Substitutions in a minibinder against a DUF4174 domain-containing protein

The target is a DUF4174 domain-containing protein from Opitutae.

Target sequence: MKRLFVGAMFGLSFQVVADTRVLLEDLRWGNRLLILDSRPDSERYVGRILELAPAEDVHERRLLVFLVQENGVVEFTASGRLRSSFLSEEGLLDKLGGSDVALVGLDGEVKSRYLASDFSWTDLFSRIDAMLMRQREIWRSARGR

Starting binder sequence: PPPPDGESDMPPDERIREIKRRIRRIIRLIRRAYAQGDSEAARFLISLLRSLIDALEDTLAEQ

Computed backbone of the complex, before any changes:
């Protein structure tokens, strides 16, 4: 009956399996993030924001779009569909800071926060396009096409 | 203090090292996703890997 101290070793294996989640830090330098609070008291604006999303402009700026829902995080993809996100929800609410929308730059820092009623894609893209690393991307794209 | 409206001005050499660390971690996560048969996770992780490789190439071009 040395029973299930051997089961503690299964617990370790189970922890390894549970450790497949992507951390916010794993996205740093590769993508900018737009985080939307999609829990019930903000839901009415999120649908409108997503309906208007300009897929090519979002992709060009390496912008990933995540929705925080009551039961987890989903990604709004370039095809206009939602899919389960493998991103850990830890820290997403901190980035939002009580706002409805947050922009996180390539360096992992919050660059803008919005109330959903104040959000516009045009304003968001203007803020991204003013960033030094975005201007470097534009410059390199123009030269190395 | 960070730039007011900009992204970090971390030197390219330091940024390259960070990007390489994240690439290595994403590769480990891809292997675990395959071992678990989680093809959706693997596809998402592969797209992140591509973004990090693009970031690495852009940063190398700054030098």

All structures and binding effects described here are computed, and none has been measured.

Step 1. Glu7Asp and Glu18Asp shorten two acidic binder side chains. Glu7, in the N-terminal loop, forms a salt bridge with target Arg32 and lies against Gly105, Leu106, Met131 and Met133. Glu18, in helix 1, pairs with target Arg28 and hydrogen-bonds to Trp29. Provided both substitutions are present, the binder's predicted hold on the target stays about the same, and the parent (the best design so far) is retained. Asp7 gives up Arg32 but keeps the methionines, and its hydrogen bond moves from the Leu106 backbone to that of Met133. Asp18 preserves the glutamate's contacts, so the shorter acids appear to reach adequate partners.

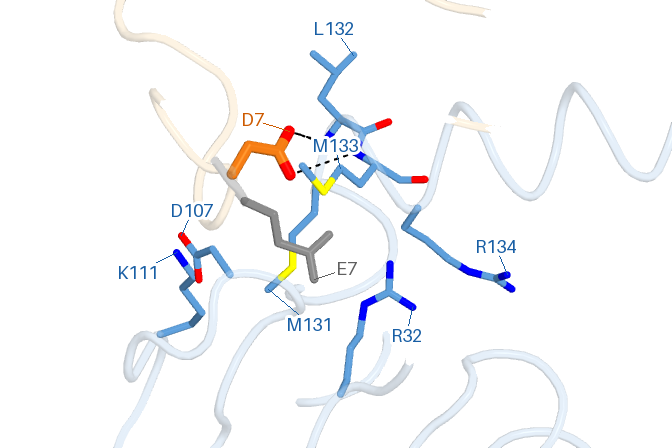
Glu7Asp near target Arg32, Met131 and Met133, with the old side chain in gray, the new one in orange and target residues in blue. Only one of the repeated predictions is pictured each time, with dashes for its possible hydrogen bonds; a bond that most other predictions lack is treated as absent in the text.

Step 2. Arg32Leu removes a charge from binder helix 1, where the arginine rests against target Thr20. With this substitution, the binder is predicted to be on par with the parent, which stays. Leu32 only grazes Thr20, suggesting that the original contact contributes little.

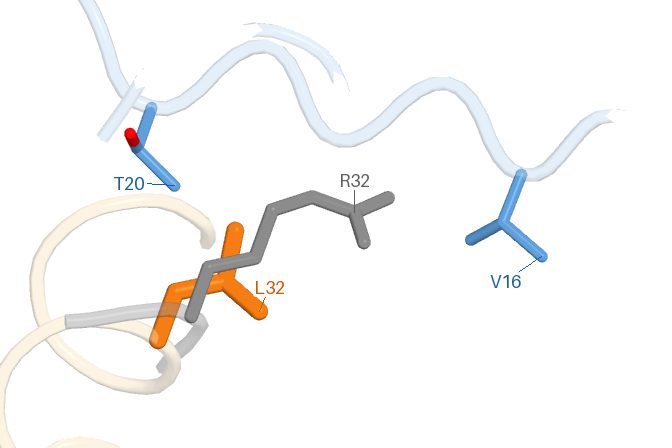
Arg32Leu with target Val16 and Thr20.

Step 3. Ser51Tyr and Leu52Asn alter neighboring positions in binder helix 2. Ser51 sits against target Gly30 and hydrogen-bonds to Asn31, while Leu52 lies just within reach of Asp26, Arg28 and Gly30. For this variant, the predicted affinity declines, and the pair is discarded. Tyr51 contacts target Asn31 and Leu64 without the serine's hydrogen bond. Asn52 bonds to the target Asp26 backbone, but binder Ile26 loses contact with that residue. A bulky ring beside the target loop may fit poorly, or a polar group may disturb the packing between the binder's helices; the two effects cannot be separated.

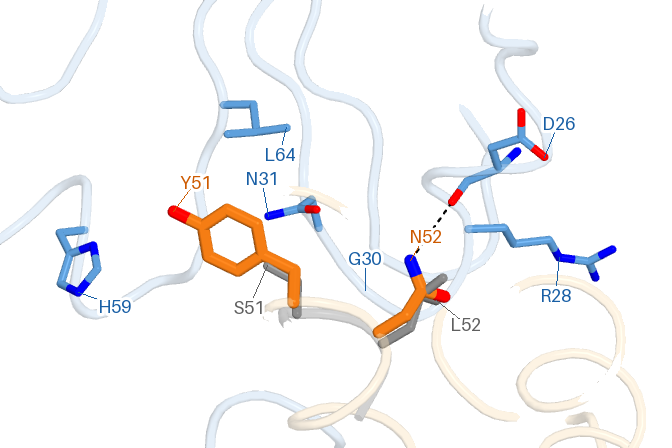
Ser51Tyr and Leu52Asn with target Asp26, Gly30, Asn31 and Leu64.

Step 4. Asp9Ser replaces a binder loop residue that has no persistent target contact. With it in place, the modelled hold on the target is essentially unchanged, and the parent remains. Ser9 finds no stable partner either, consistent with a position that plays little part in the interface.

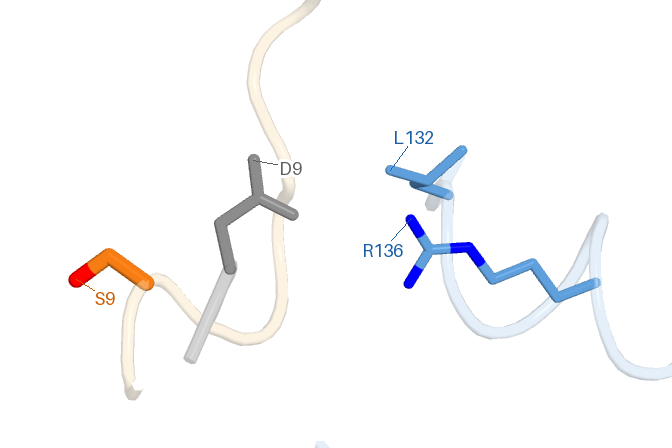
Asp9Ser with target Leu132 and Arg136.

Step 5. Gln36Ile puts a branched hydrophobic side chain in binder helix 1, where the glutamine brushes target Val16 and Thr20. The result is likely to bind about as well as the parent and is not kept. Ile36 makes only glancing contact with target Ala18, probably burying too little surface to matter.

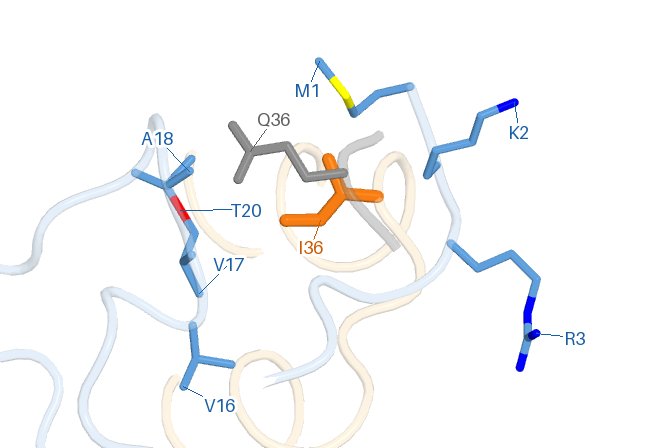
Gln36Ile with target Val16, Ala18 and Thr20.

Step 6. Ile19Ala and Phe44Val trim a hydrophobic residue in each binder helix. Ile19 lies against target Trp29, and Phe44 against Val22 and Phe86. For this variant, the computed affinity falls sharply, and both substitutions are rejected. The binder can no longer be placed reliably on the target, so no new contacts can be described. Removing nonpolar bulk from two separate patches plausibly undermines the interface, although either substitution could be mainly responsible.

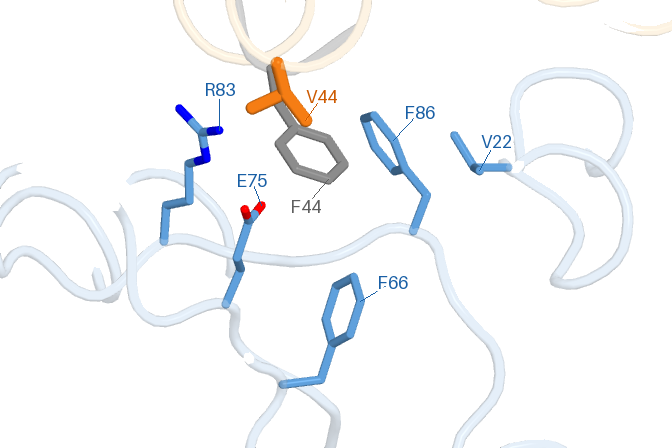
Phe44Val with target Val22, Phe66 and Phe86.

Step 7. Glu7Asp is now combined with Ala41Leu. Binder Glu7 contacts target Arg32, Leu106 and the nearby methionines, while Ala41, in helix 2, touches Phe86. Provided both are present, the binder's hold is predicted to tighten, and this variant becomes the parent. Asp7 again lies against target Met131 and Met133 and bonds to the Met133 backbone. Leu41 offers the Phe86 ring a larger nonpolar surface. That is a plausible source of the gain, since Glu7Asp was part of a neutral pair in step 1, but neither substitution is tested alone.

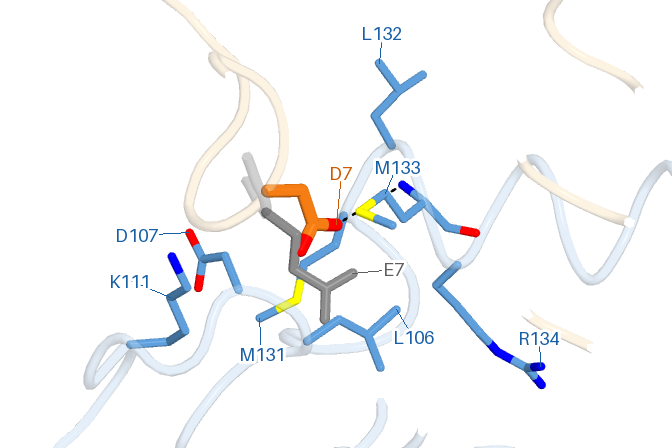
Glu7Asp with target Leu106, Met131, Leu132 and Met133.

Step 8. Arg22Ser and Ala55Val affect both binder helices. In the new parent, Arg22 lies against target Glu25 and forms a salt bridge with Asp26, and Ala55 contacts Trp29. The pair gives a binder predicted to match the parent, and is not carried forward. Ser22 only skims target Arg28, and Val55 sits loosely among Trp29, Arg62, Leu106 and Met133. Binder Phe44 exchanges target Phe86 for Leu27 and Leu64. The salt bridge appears dispensable, or else this repacking offsets its loss.

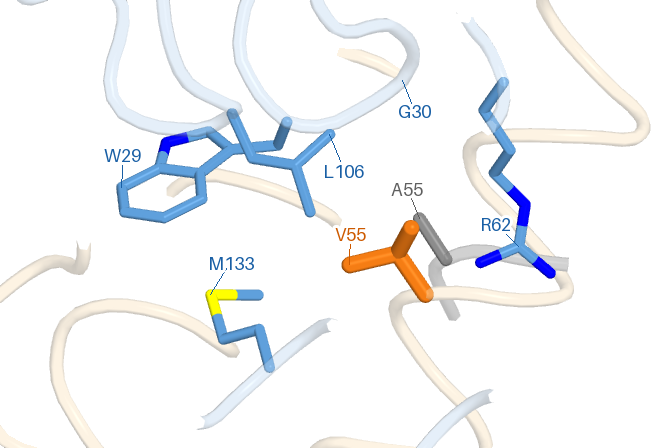
Ala55Val with target Trp29, Arg62, Leu106 and Met133.

Step 9. Glu18Asp accompanies Ala55Val. Binder Glu18 engages target Arg28 and Trp29, and Ala55 also touches Trp29. For this variant, the predicted affinity holds steady, leaving the parent in place. Asp18 retains the salt bridge and hydrogen bond, while Val55 again makes only light contact. Either acid length seems to serve at position 18.

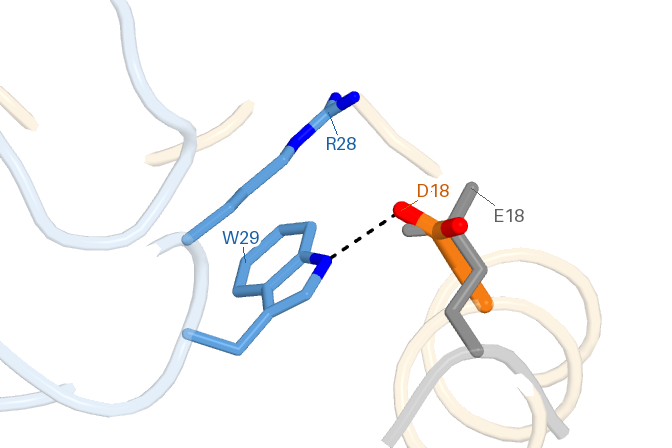
Glu18Asp with target Arg28 and Trp29.

Step 10. Gly6Ser is paired with Ala55Val. The backbone of binder Gly6 hydrogen-bonds to target Lys111, and Ala55 rests on Trp29. With both substitutions, the hold on the target is expected to stay level, and neither is adopted. Ser6 loses the backbone bond, and binder Glu18 loses its polar contacts. However, Val55 settles against target Trp29 and Arg62, and binder Asp7 gains a salt bridge with Arg32. These gains and losses may roughly cancel.

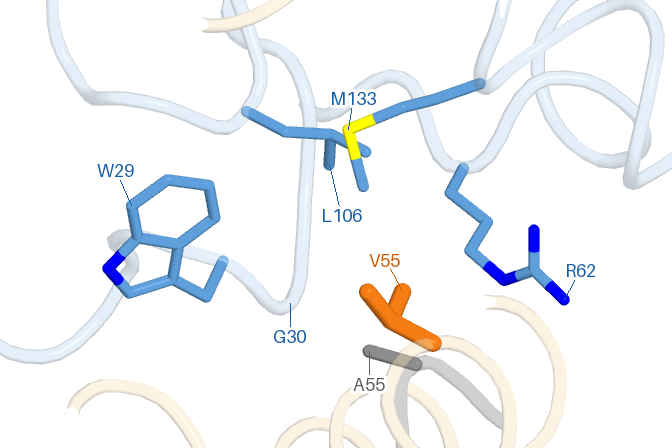
Ala55Val with target Trp29, Gly30 and Arg62.

Step 11. Phe44Tyr adds a hydroxyl to the binder ring that lies against target Phe86. This substitution yields a predicted better binder than the parent, and it is carried forward. Tyr44 keeps the Phe86 contact and also reaches Glu75, on a target strand, forming a hydrogen bond. As the only substitution, it accounts for the gain. Tyrosine probably suits the site because it preserves aromatic packing while donating a hydrogen bond to a carboxylate at the edge of the hydrophobic patch.

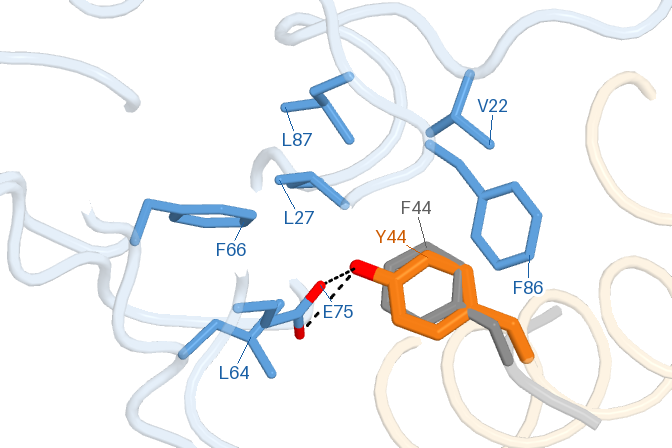
Phe44Tyr with target Val22, Leu27, Glu75 and Phe86.

Step 12. Asp5Phe and Glu18Asp are introduced into the Tyr44 parent. Binder Asp5, in the loop, grazes target Leu132, and Glu18 bonds to Arg28 and Trp29. For this variant, the modelled affinity is about the same, so the parent stands. Phe5 merely brushes target Met131 and apparently finds no pocket for its ring. Asp18 keeps both polar interactions and also rests against Trp29.

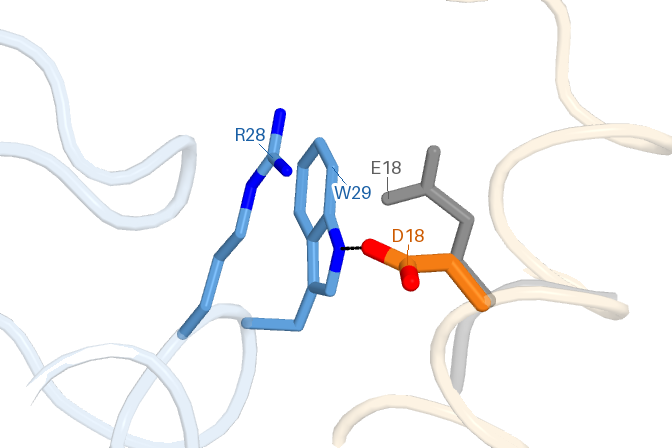
Glu18Asp beside target Arg28 and Trp29.

Step 13. Glu18Asp and Arg22Lys each preserve a charge in binder helix 1. Glu18 engages target Arg28 and Trp29, while Arg22 bonds to the Glu25 backbone and sits near the similarly charged Arg28. Provided both are present, the predicted hold neither tightens nor loosens appreciably, and the pair is set aside. Asp18 keeps Trp29 but loses the salt bridge. Lys22 retains the backbone bond and lies along Arg28 and Trp29, suggesting that either basic side chain can fill this role.

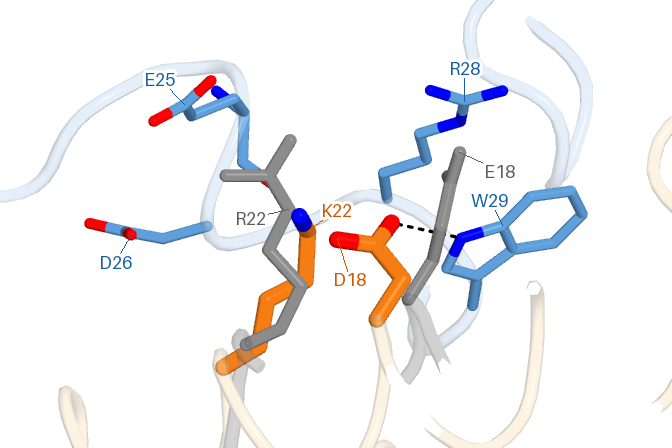
Arg22Lys and Glu18Asp with target Glu25, Asp26, Arg28 and Trp29.

Step 14. Ala55Thr adds a small polar side chain where the binder's alanine now only lightly touches target Trp29, Gly30 and Arg62. The variant is likely on par with the parent in the predictions and is not kept. Thr55 rests against Trp29 and hydrogen-bonds to its backbone and to Arg62. Meanwhile, binder Asp58 loses its salt bridge with Arg62, and Glu18 loses its bonds to Arg28 and Trp29. The new bonds seem to replace existing ones without a net benefit.

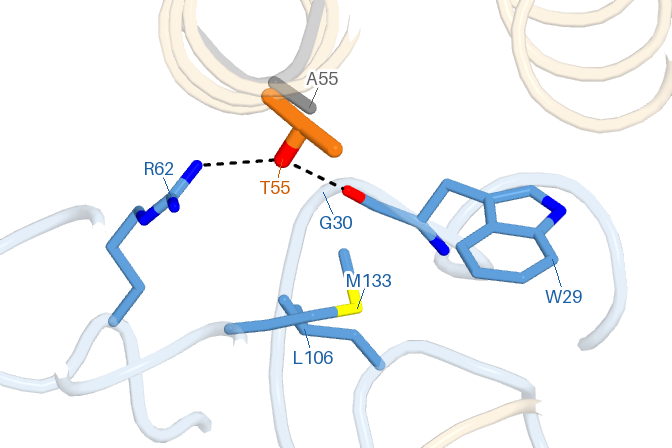
Ala55Thr with target Trp29, Gly30 and Arg62.

Step 15. Glu18Gln neutralizes the binder's partner for target Arg28 and Trp29, and Leu41Tyr enlarges a side chain that contacts Phe86. For this variant, the computed affinity holds steady, and the parent is retained. Gln18 keeps the Trp29 hydrogen bond but forms no salt bridge. Tyr41 lies against target Val22 and Phe86 and bonds to the backbone of Thr20 and Val22. Both changes may be neutral, or a gain at one position may mask a loss at the other.

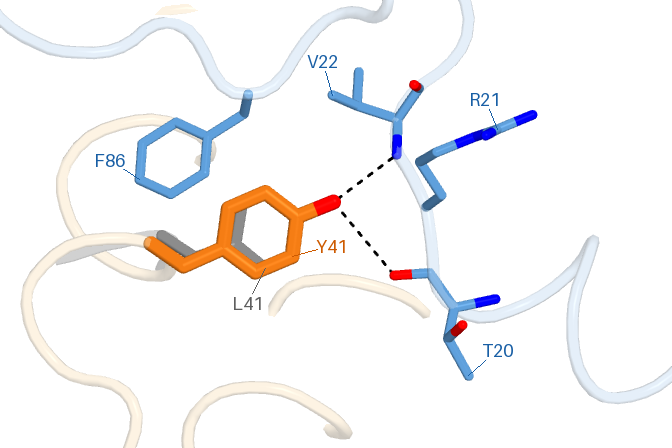
Leu41Tyr with target Thr20, Val22 and Phe86.

Step 16. Asp7Val and Asp54Gln remove two binder acids. Asp7 lies against target Met131 and Met133 and bonds to the backbone of Leu132 and Met133, while Asp54, in helix 2, grazes Arg62. With both substitutions, the hold on the target is predicted to loosen, and they are discarded. Val7 loses those contacts and only skims target Asp107, whereas Gln54 stays marginally in touch with Arg62. Valine's inability to form side-chain hydrogen bonds is a likely cause, though the charge lost near Arg62 may also contribute.

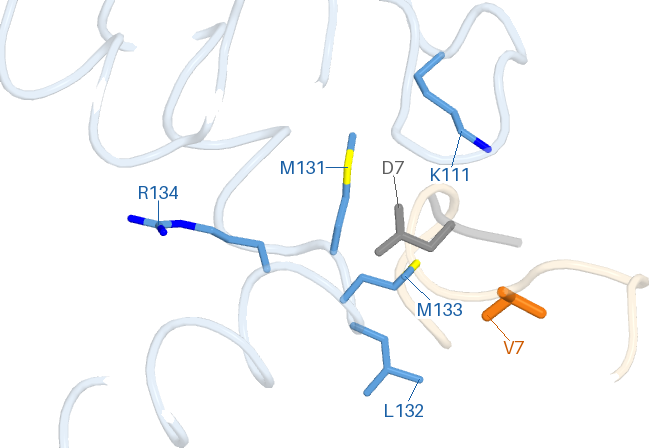
Asp7Val with target Met131, Leu132 and Met133.

Step 17. Ala55Asp and Asp58Ser move a negative charge along binder helix 2. Ala55 lightly touches target Trp29, Gly30 and Arg62, and Asp58 forms salt bridges with Arg62 and Arg140, close to Glu137. The pair produces a predicted binder far poorer than the parent and is rejected. Asp55 takes over Arg62 and bonds to the Gly30 backbone, but sits against Trp29 and near the negative Glu137. Ser58 hardly reaches Arg140, and binder Glu18 loses its polar contacts. Partly burying a charge and giving up the Arg140 salt bridge could both be costly, but their shares are unknown.

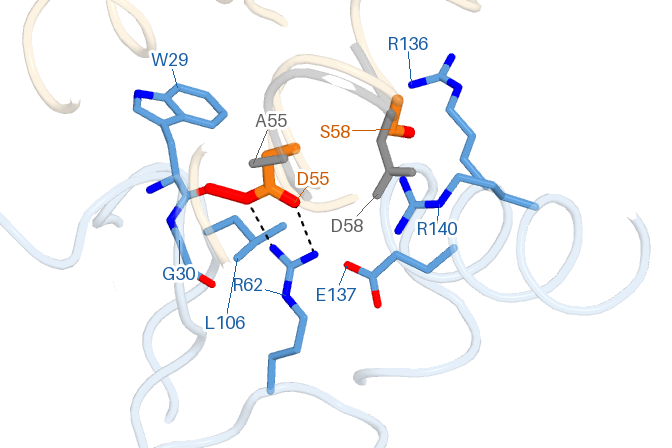
Ala55Asp and Asp58Ser with target Trp29, Arg62, Glu137 and Arg140.

The best design overall is that of step 11, carrying Glu7Asp, Ala41Leu and Phe44Tyr. It is predicted to bind far better than the starting design, and its interface is modelled with confidence.

Final binder sequence: PPPPDGDSDMPPDERIREIKRRIRRIIRLIRRAYAQGDSELARYLISLLRSLIDALEDTLAEQ

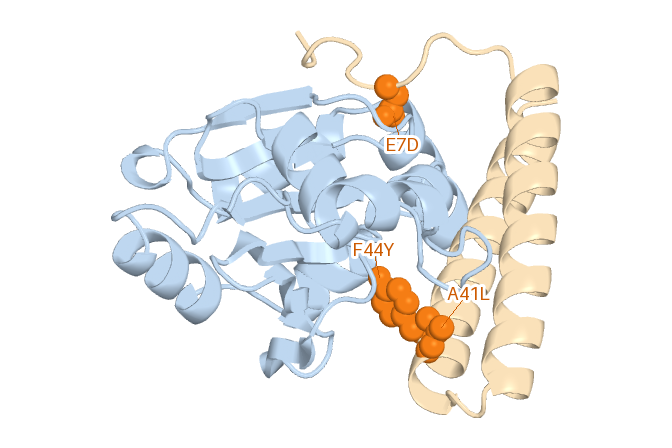
The final complex, with the target in pale blue, the binder in pale orange and side chains that differ from the start as orange spheres.

The predictions favor a binder that covers two hydrophobic sites on the target. Target Trp29 is surrounded by binder Ser8, Met10, Arg15 and Ile19, with a hydrogen bond from Glu18. Target Phe86 is best served by a substantial side chain such as leucine at binder position 41 and by tyrosine at 44, whose hydroxyl reaches target Glu75. Around these sites, the models favor aspartate at binder position 7 for the target's Leu132 and Met133 backbone, and retain acids at 58 and 62 facing target Arg62, Arg136 and Arg140. Binder Arg25 pairs with target Asp26, while Leu48, Ser51 and Leu52 fit against target Leu27 and Gly30.

Binder positions 5, 9, 18, 22, 32 and 36 tolerate the substitutions tried, and position 55 accepts small uncharged residues. The changes to avoid, each predicted to weaken binding as a pair, are shrinking Ile19 and the ring at 44, combining tyrosine at 51 with asparagine at 52, removing the acids at 7 and 54, and moving the acid from 58 to 55.